# Changing a minibinder against a bacterial aminotransferase-fold enzyme

The target is a bacterial aminotransferase class I/II-fold pyridoxal phosphate-dependent enzyme, possibly a single domain of it.

Target sequence: ATLAAALRAIEVLKEEPQRAQNLQHNVEFFLNALHAEGVEAYSPTAIIPIIIGDEQSALQVADELLANGVLAPAIRYPTVAKGTARLRVALMATHTEAELSQTAKLIGAAIRKYKK

Starting binder sequence: SSVAERAKDLLKEILDNADDEEYLLGEETVERLDNMAQKVLEEAEKKGSKELLRLAIMIVWIADVIAEGKISSEMAKKQFSEIAEFAEDIINQ

In silico complex, binder last:
Amino acid sequence: ATLAAALRAIEVLKEEPQRAQNLQHNVEFFLNALHAEGVEAYSPTAIIPIIIGDEQSALQVADELLANGVLAPAIRYPTVAKGTARLRVALMATHTEAELSQTAKLIGAAIRKYKK
Amino acid sequence: SSVAERAKDLLKEILDNADDEEYLLGEETVERLDNMAQKVLEEAEKKGSKELLRLAIMIVWIADVIAEGKISSEMAKKQFSEIAEFAEDIINQ
Repeated sequence: ATLAAALRAIEVLKEEPQRAQNLQHNVEFFLNALHAEGVEAYSPTAIIPIIIGDEQSALQVADELLANGVLAPAIRYPTVAKGTARLRVALMATHTEAELSQTAKLIGAAIRKYKK
Repeated sequence: SSVAERAKDLLKEILDNADDEEYLLGEETVERLDNMAQKVLEEAEKKGSKELLRLAIMIVWIADVIAEGKISSEMAKKQFSEIAEFAEDIINQ
């Protein structure tokens, strides 16, 4: 039991650096996917704000994304300055490239639909 | 002065006082960043400037991670410096 527990702990420690690298890869992949959809975005972290600007438009985009199974809440006045309403996307290491590509397409489509 | 110059000046002011962690990561700093991002974004849209849009996005990003408590003081200082350098590049074009 003690030896088996030690071996399992070593395996977990190896996985944590890989999870961090996978997360950073997912950030880079997702940013590229957003740019391919015409969505400007920047983040060196797993927290990716996507500026919509208009408060009502941000709410409509977030609602449409949620209806399609994507949780990207709208952050808007008074939490942030007027005219800077945005989605906040939080990535995980376990997201697949297929999921990220689909999410970027949905975001791009929703922004184009509700853009003022 | 240009909006990029004003953004740079704010970022440098924050950096000049960055040893005070409550100031650096505080709600007032987040509010000042959000207000600056609003001004930079407005000018980016008026001019059709991708570089100013990028600057606005970077300012929004740092404000968001500070507000969410998702950045250390040391990393925040580095990021403020990088964003100020980007603003400086815009000014010098």

All structures and binding effects described here are computed predictions, not measurements.

## L41->E

Changing L41->E in the binder's third helix is predicted to weaken binding greatly. Leucine rests against target I51, which glutamate only grazes. Binder Q38 also loses its hydrogen bond to the target K82 backbone, and new contacts elsewhere do not compensate. A charge probably suits this hydrophobic spot poorly, and the starting sequence remains the working design.

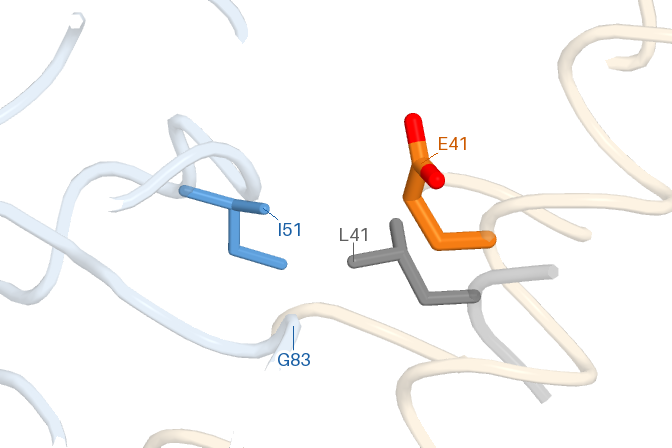
L41->E near target I51 and G83, with the old side chain gray, the new one orange and target residues blue. Here and below, any dashes link polar atoms that lie close in one sampled model; the description keeps to bonds found in a majority of the models.

## A56->R and M58->F

Together, A56->R and M58->F in the fourth helix are computed to be highly unfavorable. Originally A56 just brushes target I51, while M58 lies against target Y42. The variant has no reliable bound structure, so new contacts cannot be read. Either larger side chain might crowd the interface.

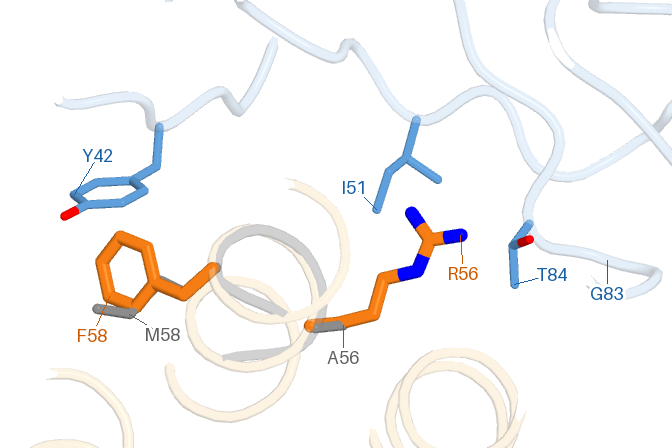
A56->R and M58->F laid onto the working design's pose, with target Y42, I51, G83 and T84.

## W61->E and E68->R

The fourth-helix pair W61->E and E68->R is predicted to weaken binding severely. W61 covers target Y42 through T45 plus P49, and hydrogen-bonds to S43 and T45. Binder E68 forms a salt bridge with target R88. The variant cannot be placed confidently, and either losing the broad ring or setting arginine against arginine could be responsible.

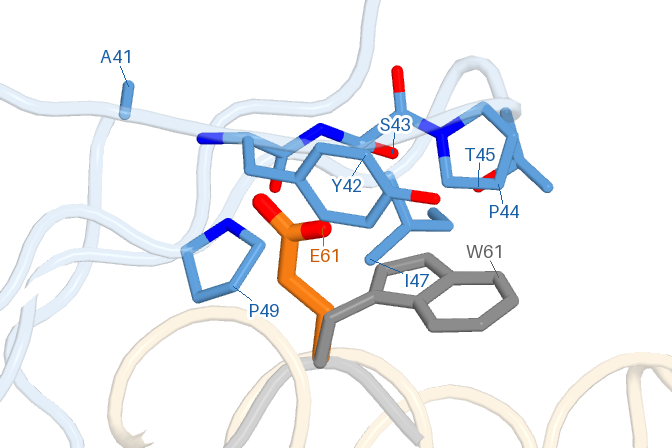
W61->E overlaid on the working design's pose, near target Y42, S43, P44, T45 and P49.

## E85->K

In the fifth helix, E85->K is computed to be favorable. Neither side chain touches the target consistently, so contacts do not explain the gain. Reversing the charge may affect the binder's overall electrostatics. K85 joins the working design.

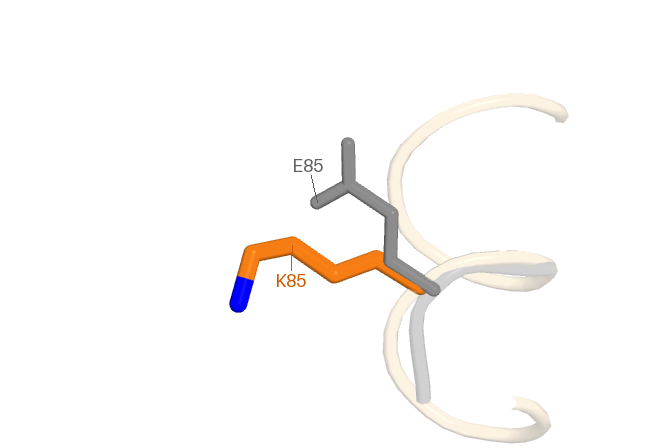
E85->K, with no target residue close enough to draw.

## D34->N and R54->Q

Combining D34->N in the third helix with R54->Q in the fourth is predicted to weaken binding sharply. D34 touches target V80 and pairs with target R86, while binder R54 leans on target Y42. No dependable bound arrangement emerges. Each change removes a charge, and their effects cannot be separated here.

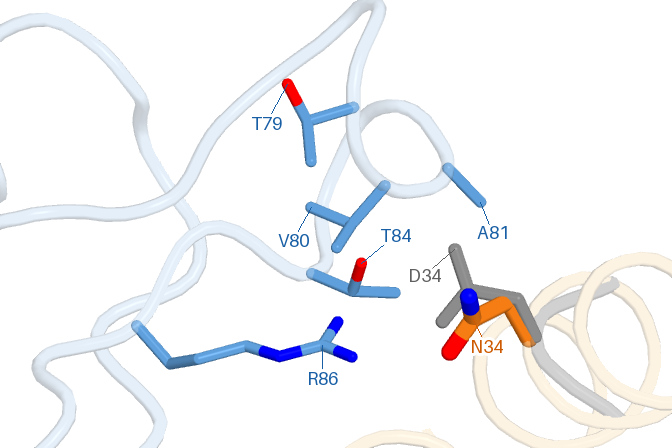
D34->N laid onto the working design's pose, beside target V80, A81 and R86.

## V60->D and W61->V

The neighboring changes V60->D and W61->V are computed to be strongly unfavorable. In the fourth helix, V60 nestles against target P49, I51 and R86, and W61 provides its broad contact and two hydrogen bonds. The variant's placement is uncertain. Aspartate would bring charge to a largely nonpolar site, while valine could neither cover tryptophan's area nor hydrogen-bond through its side chain.

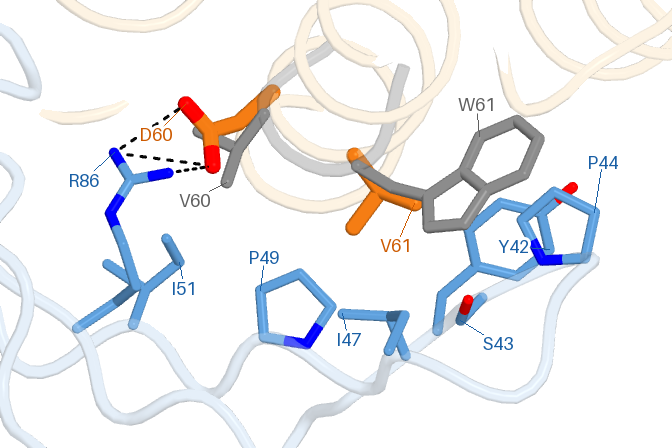
V60->D and W61->V near target S43, P44, P49, I51 and R86.

## Q38->E

Q38->E, in the third helix, is predicted to weaken binding. Glutamine lies against target A81 and T84 and hydrogen-bonds to the K82 backbone, whereas glutamate makes only glancing contact with all three. The two are similar in shape, so the likely problem is that glutamate cannot donate a hydrogen bond to a backbone carbonyl.

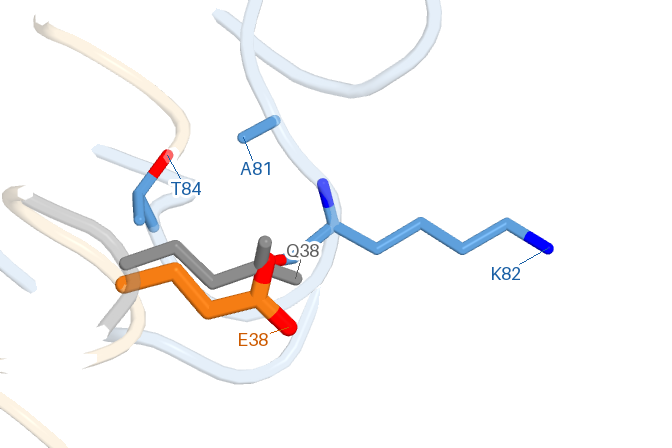
Q38->E beside target A81, K82 and T84.

## D64->E

Lengthening an acidic side chain with D64->E is computed to be unfavorable. From the fourth helix, aspartate forms a salt bridge with target R86. Glutamate reaches both R86 and R88, but binder D34 loses its own bridge to R86. The extra reach may disturb the arrangement around that arginine, so an added salt bridge need not be a net gain.

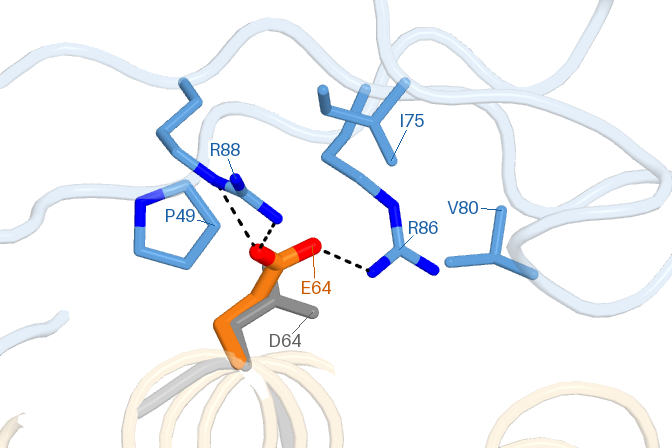
D64->E with target R86 and R88.

## V60->W

On its own, V60->W is predicted to weaken binding drastically. Valine fits against target P49, I51 and R86, but with tryptophan the model finds no convincing complex. Both are hydrophobic, which suggests that space here is limited.

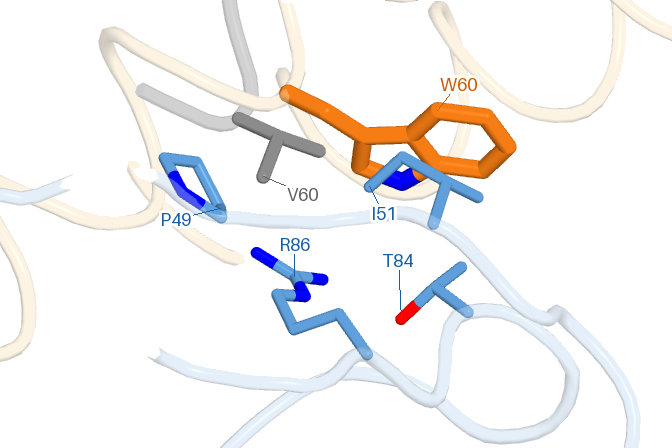
V60->W among target P49, I51, T84 and R86.

## R54->I and V60->Y

Pairing R54->I with V60->Y is computed to be very unfavorable. The changes replace the arginine on target Y42 and the valine against target P49, I51 and R86, leaving no trustworthy bound structure. Tyrosine may be too bulky, as tryptophan seems to be, though the change at 54 could also contribute.

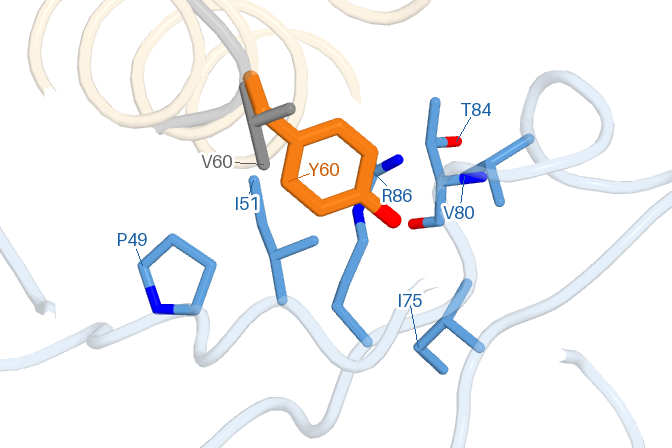
V60->Y superposed on the working design's pose, near target P49, I51 and R86.

## D64->T

D64->T is predicted to weaken binding by a large margin. Neutral threonine cannot reproduce aspartate's salt bridge to target R86, and the variant cannot be positioned reliably. Taken with the glutamate result, this suggests that both charge and length matter at 64.

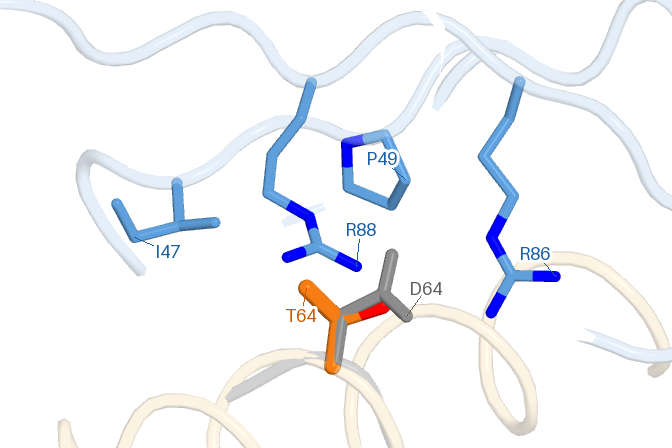
D64->T laid onto the working design's pose, facing target R86 and R88.

## L53->P and V60->L

The variant with L53->P and V60->L, both in the fourth helix, is computed to be highly unfavorable. L53 touches target E40, while proline keeps no consistent contact. Leucine at 60 retains target I51 and R86 but trades P49 for T84, and binder K70 gains target I47. Proline may distort the helix, or leucine may fit less well than valine.

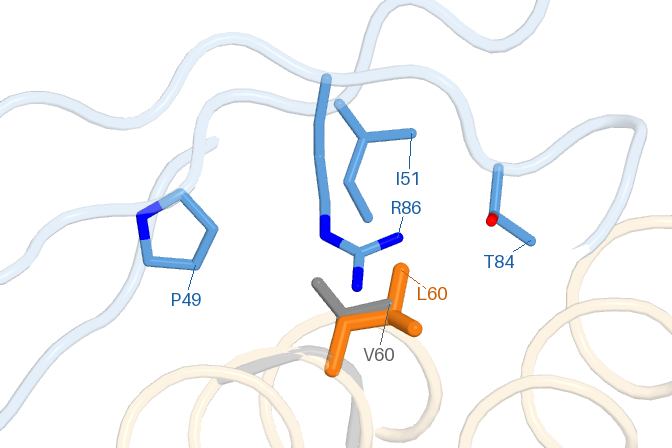
V60->L near target P49, I51, T84 and R86.

## Q38->K

Q38->K is predicted to leave binding essentially unchanged. Like glutamine, lysine contacts target A81 and T84 and hydrogen-bonds to the K82 backbone. This supports the idea that a long, flexible donor suits the position. The working design keeps Q38.

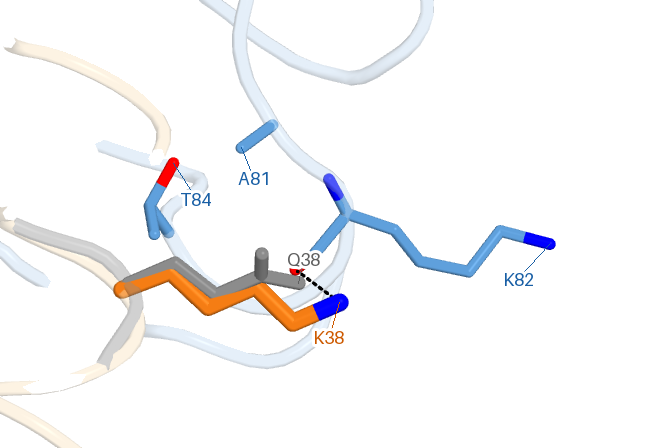
Q38->K beside target A81, K82 and T84.

## Q38->I

With Q38->I, the change is computed to be strongly unfavorable. Isoleucine still touches target A81 and T84, but the hydrogen bond to K82 disappears, and binder L41 loses contact with T84. Nonpolar contact alone appears insufficient at this loop.

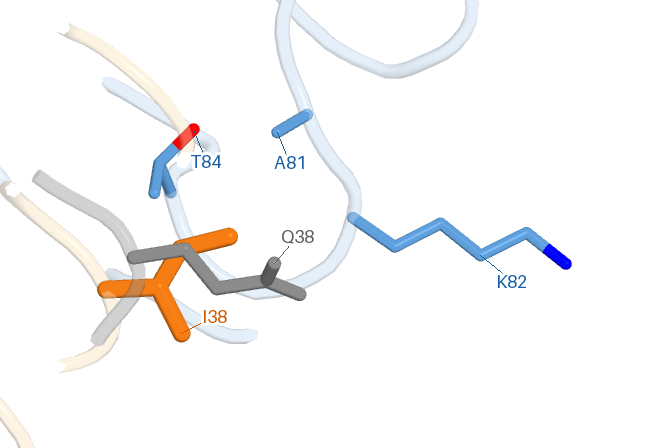
Q38->I with target A81, K82 and T84.

## M58->I

M58->I is predicted to weaken binding greatly. Methionine lies against target Y42, while the isoleucine variant has no well-defined bound position. Both are hydrophobic, so shape is the likelier issue: a flexible, unbranched chain may settle against the ring more easily.

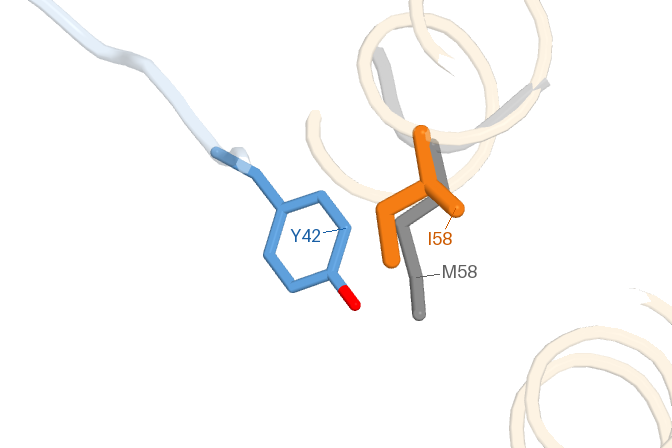
M58->I overlaid on the working design's pose, next to target Y42.

## E68->L

Further along the fourth helix, E68->L is computed to be favorable. Glutamate touches target R88 and forms a salt bridge with it. Leucine gives up the bridge, keeps the contact and also reaches target I47. The added hydrophobic contact plausibly outweighs a charge pair that competes with water. L68 joins K85 in the working design.

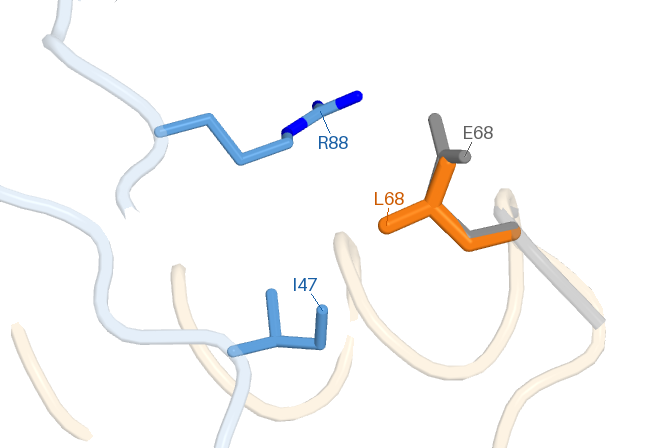
E68->L beside target I47 and R88.

## R54->L and I57->W

Together, R54->L and I57->W are predicted to weaken binding substantially. Leucine preserves position 54's contact with target Y42. Binder I57 touches target E40, A41, Y42 and I51, and tryptophan exchanges Y42 for I50. Meanwhile, binder W61 gains target Y42 and binder L41 loses target I51. The large ring may shift the packing, but the lost arginine could matter too.

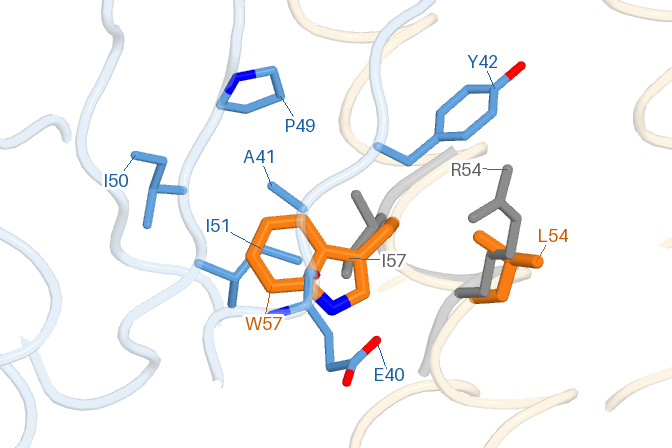
R54->L and I57->W near target E40, A41, Y42, I50 and I51.

## D34->N and L53->R

The combination of D34->N and L53->R is computed to be favorable. N34 still touches target V80, and a hydrogen bond replaces the salt bridge to target R86. R53 keeps leucine's contact with target E40 and adds a salt bridge to it, while binder L41 loses target I51.

The new charge pair is a plausible source of the gain, although neither change is tested alone. D34->N is evidently tolerated here, which casts suspicion on R54->Q in the earlier pairing. Both D34->N and L53->R enter the working design.

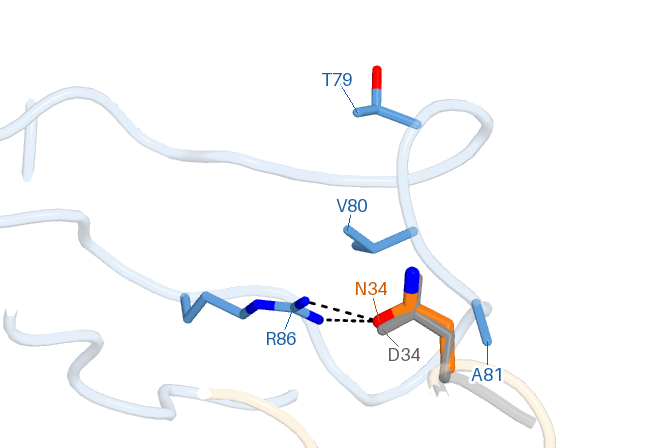
D34->N near target T79, V80, A81 and R86.

## The resulting design

The best design carries D34->N, L53->R, E68->L and E85->K. It is predicted to bind much more strongly than the starting design, with a confidently modelled interface.

Final binder sequence: SSVAERAKDLLKEILDNADDEEYLLGEETVERLNNMAQKVLEEAEKKGSKELRRLAIMIVWIADVIALGKISSEMAKKQFSEIAKFAEDIINQ

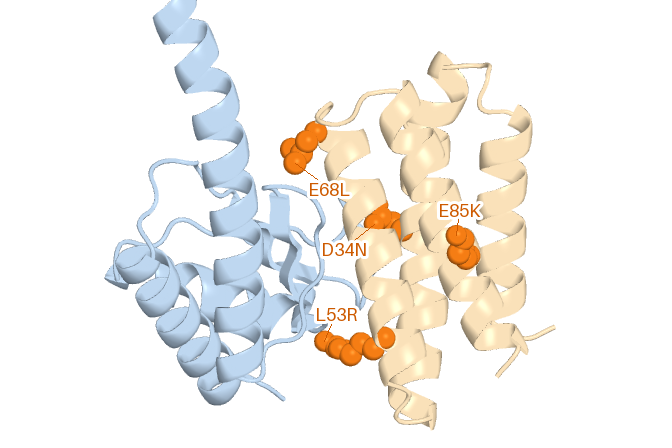
The final complex, with the target pale blue, the binder pale orange and the changed side chains as orange spheres.

## What this target wants from a binder

The predictions favor a closely fitted, mostly hydrophobic center on the binder's fourth helix. Compact V60 meets target P49 and I51, I57 spans target E40 to Y42 and I51, and flexible M58 rests on target Y42. W61 covers target S43 to T45 and P49 while making hydrogen bonds. V65 and L68 extend the nonpolar surface over target I47. Only paired changes test positions 54, 57 and 61, so the case for keeping R54, I57 and W61 is less direct.

Around this center, the predictions favor well-placed polar groups: aspartate at 64 for target R86, and a donor such as glutamine or lysine at 38 for the target K82 backbone. Arginine at 53, facing target E40, and asparagine at 34, facing target R86, are favored as a pair. Lysine at 85 is favored without any steady contact.

The predictions argue against glutamate at 41, a bulky ring at 60, isoleucine at 58, a side chain at 38 that cannot donate a hydrogen bond, and a longer or neutral replacement for D64.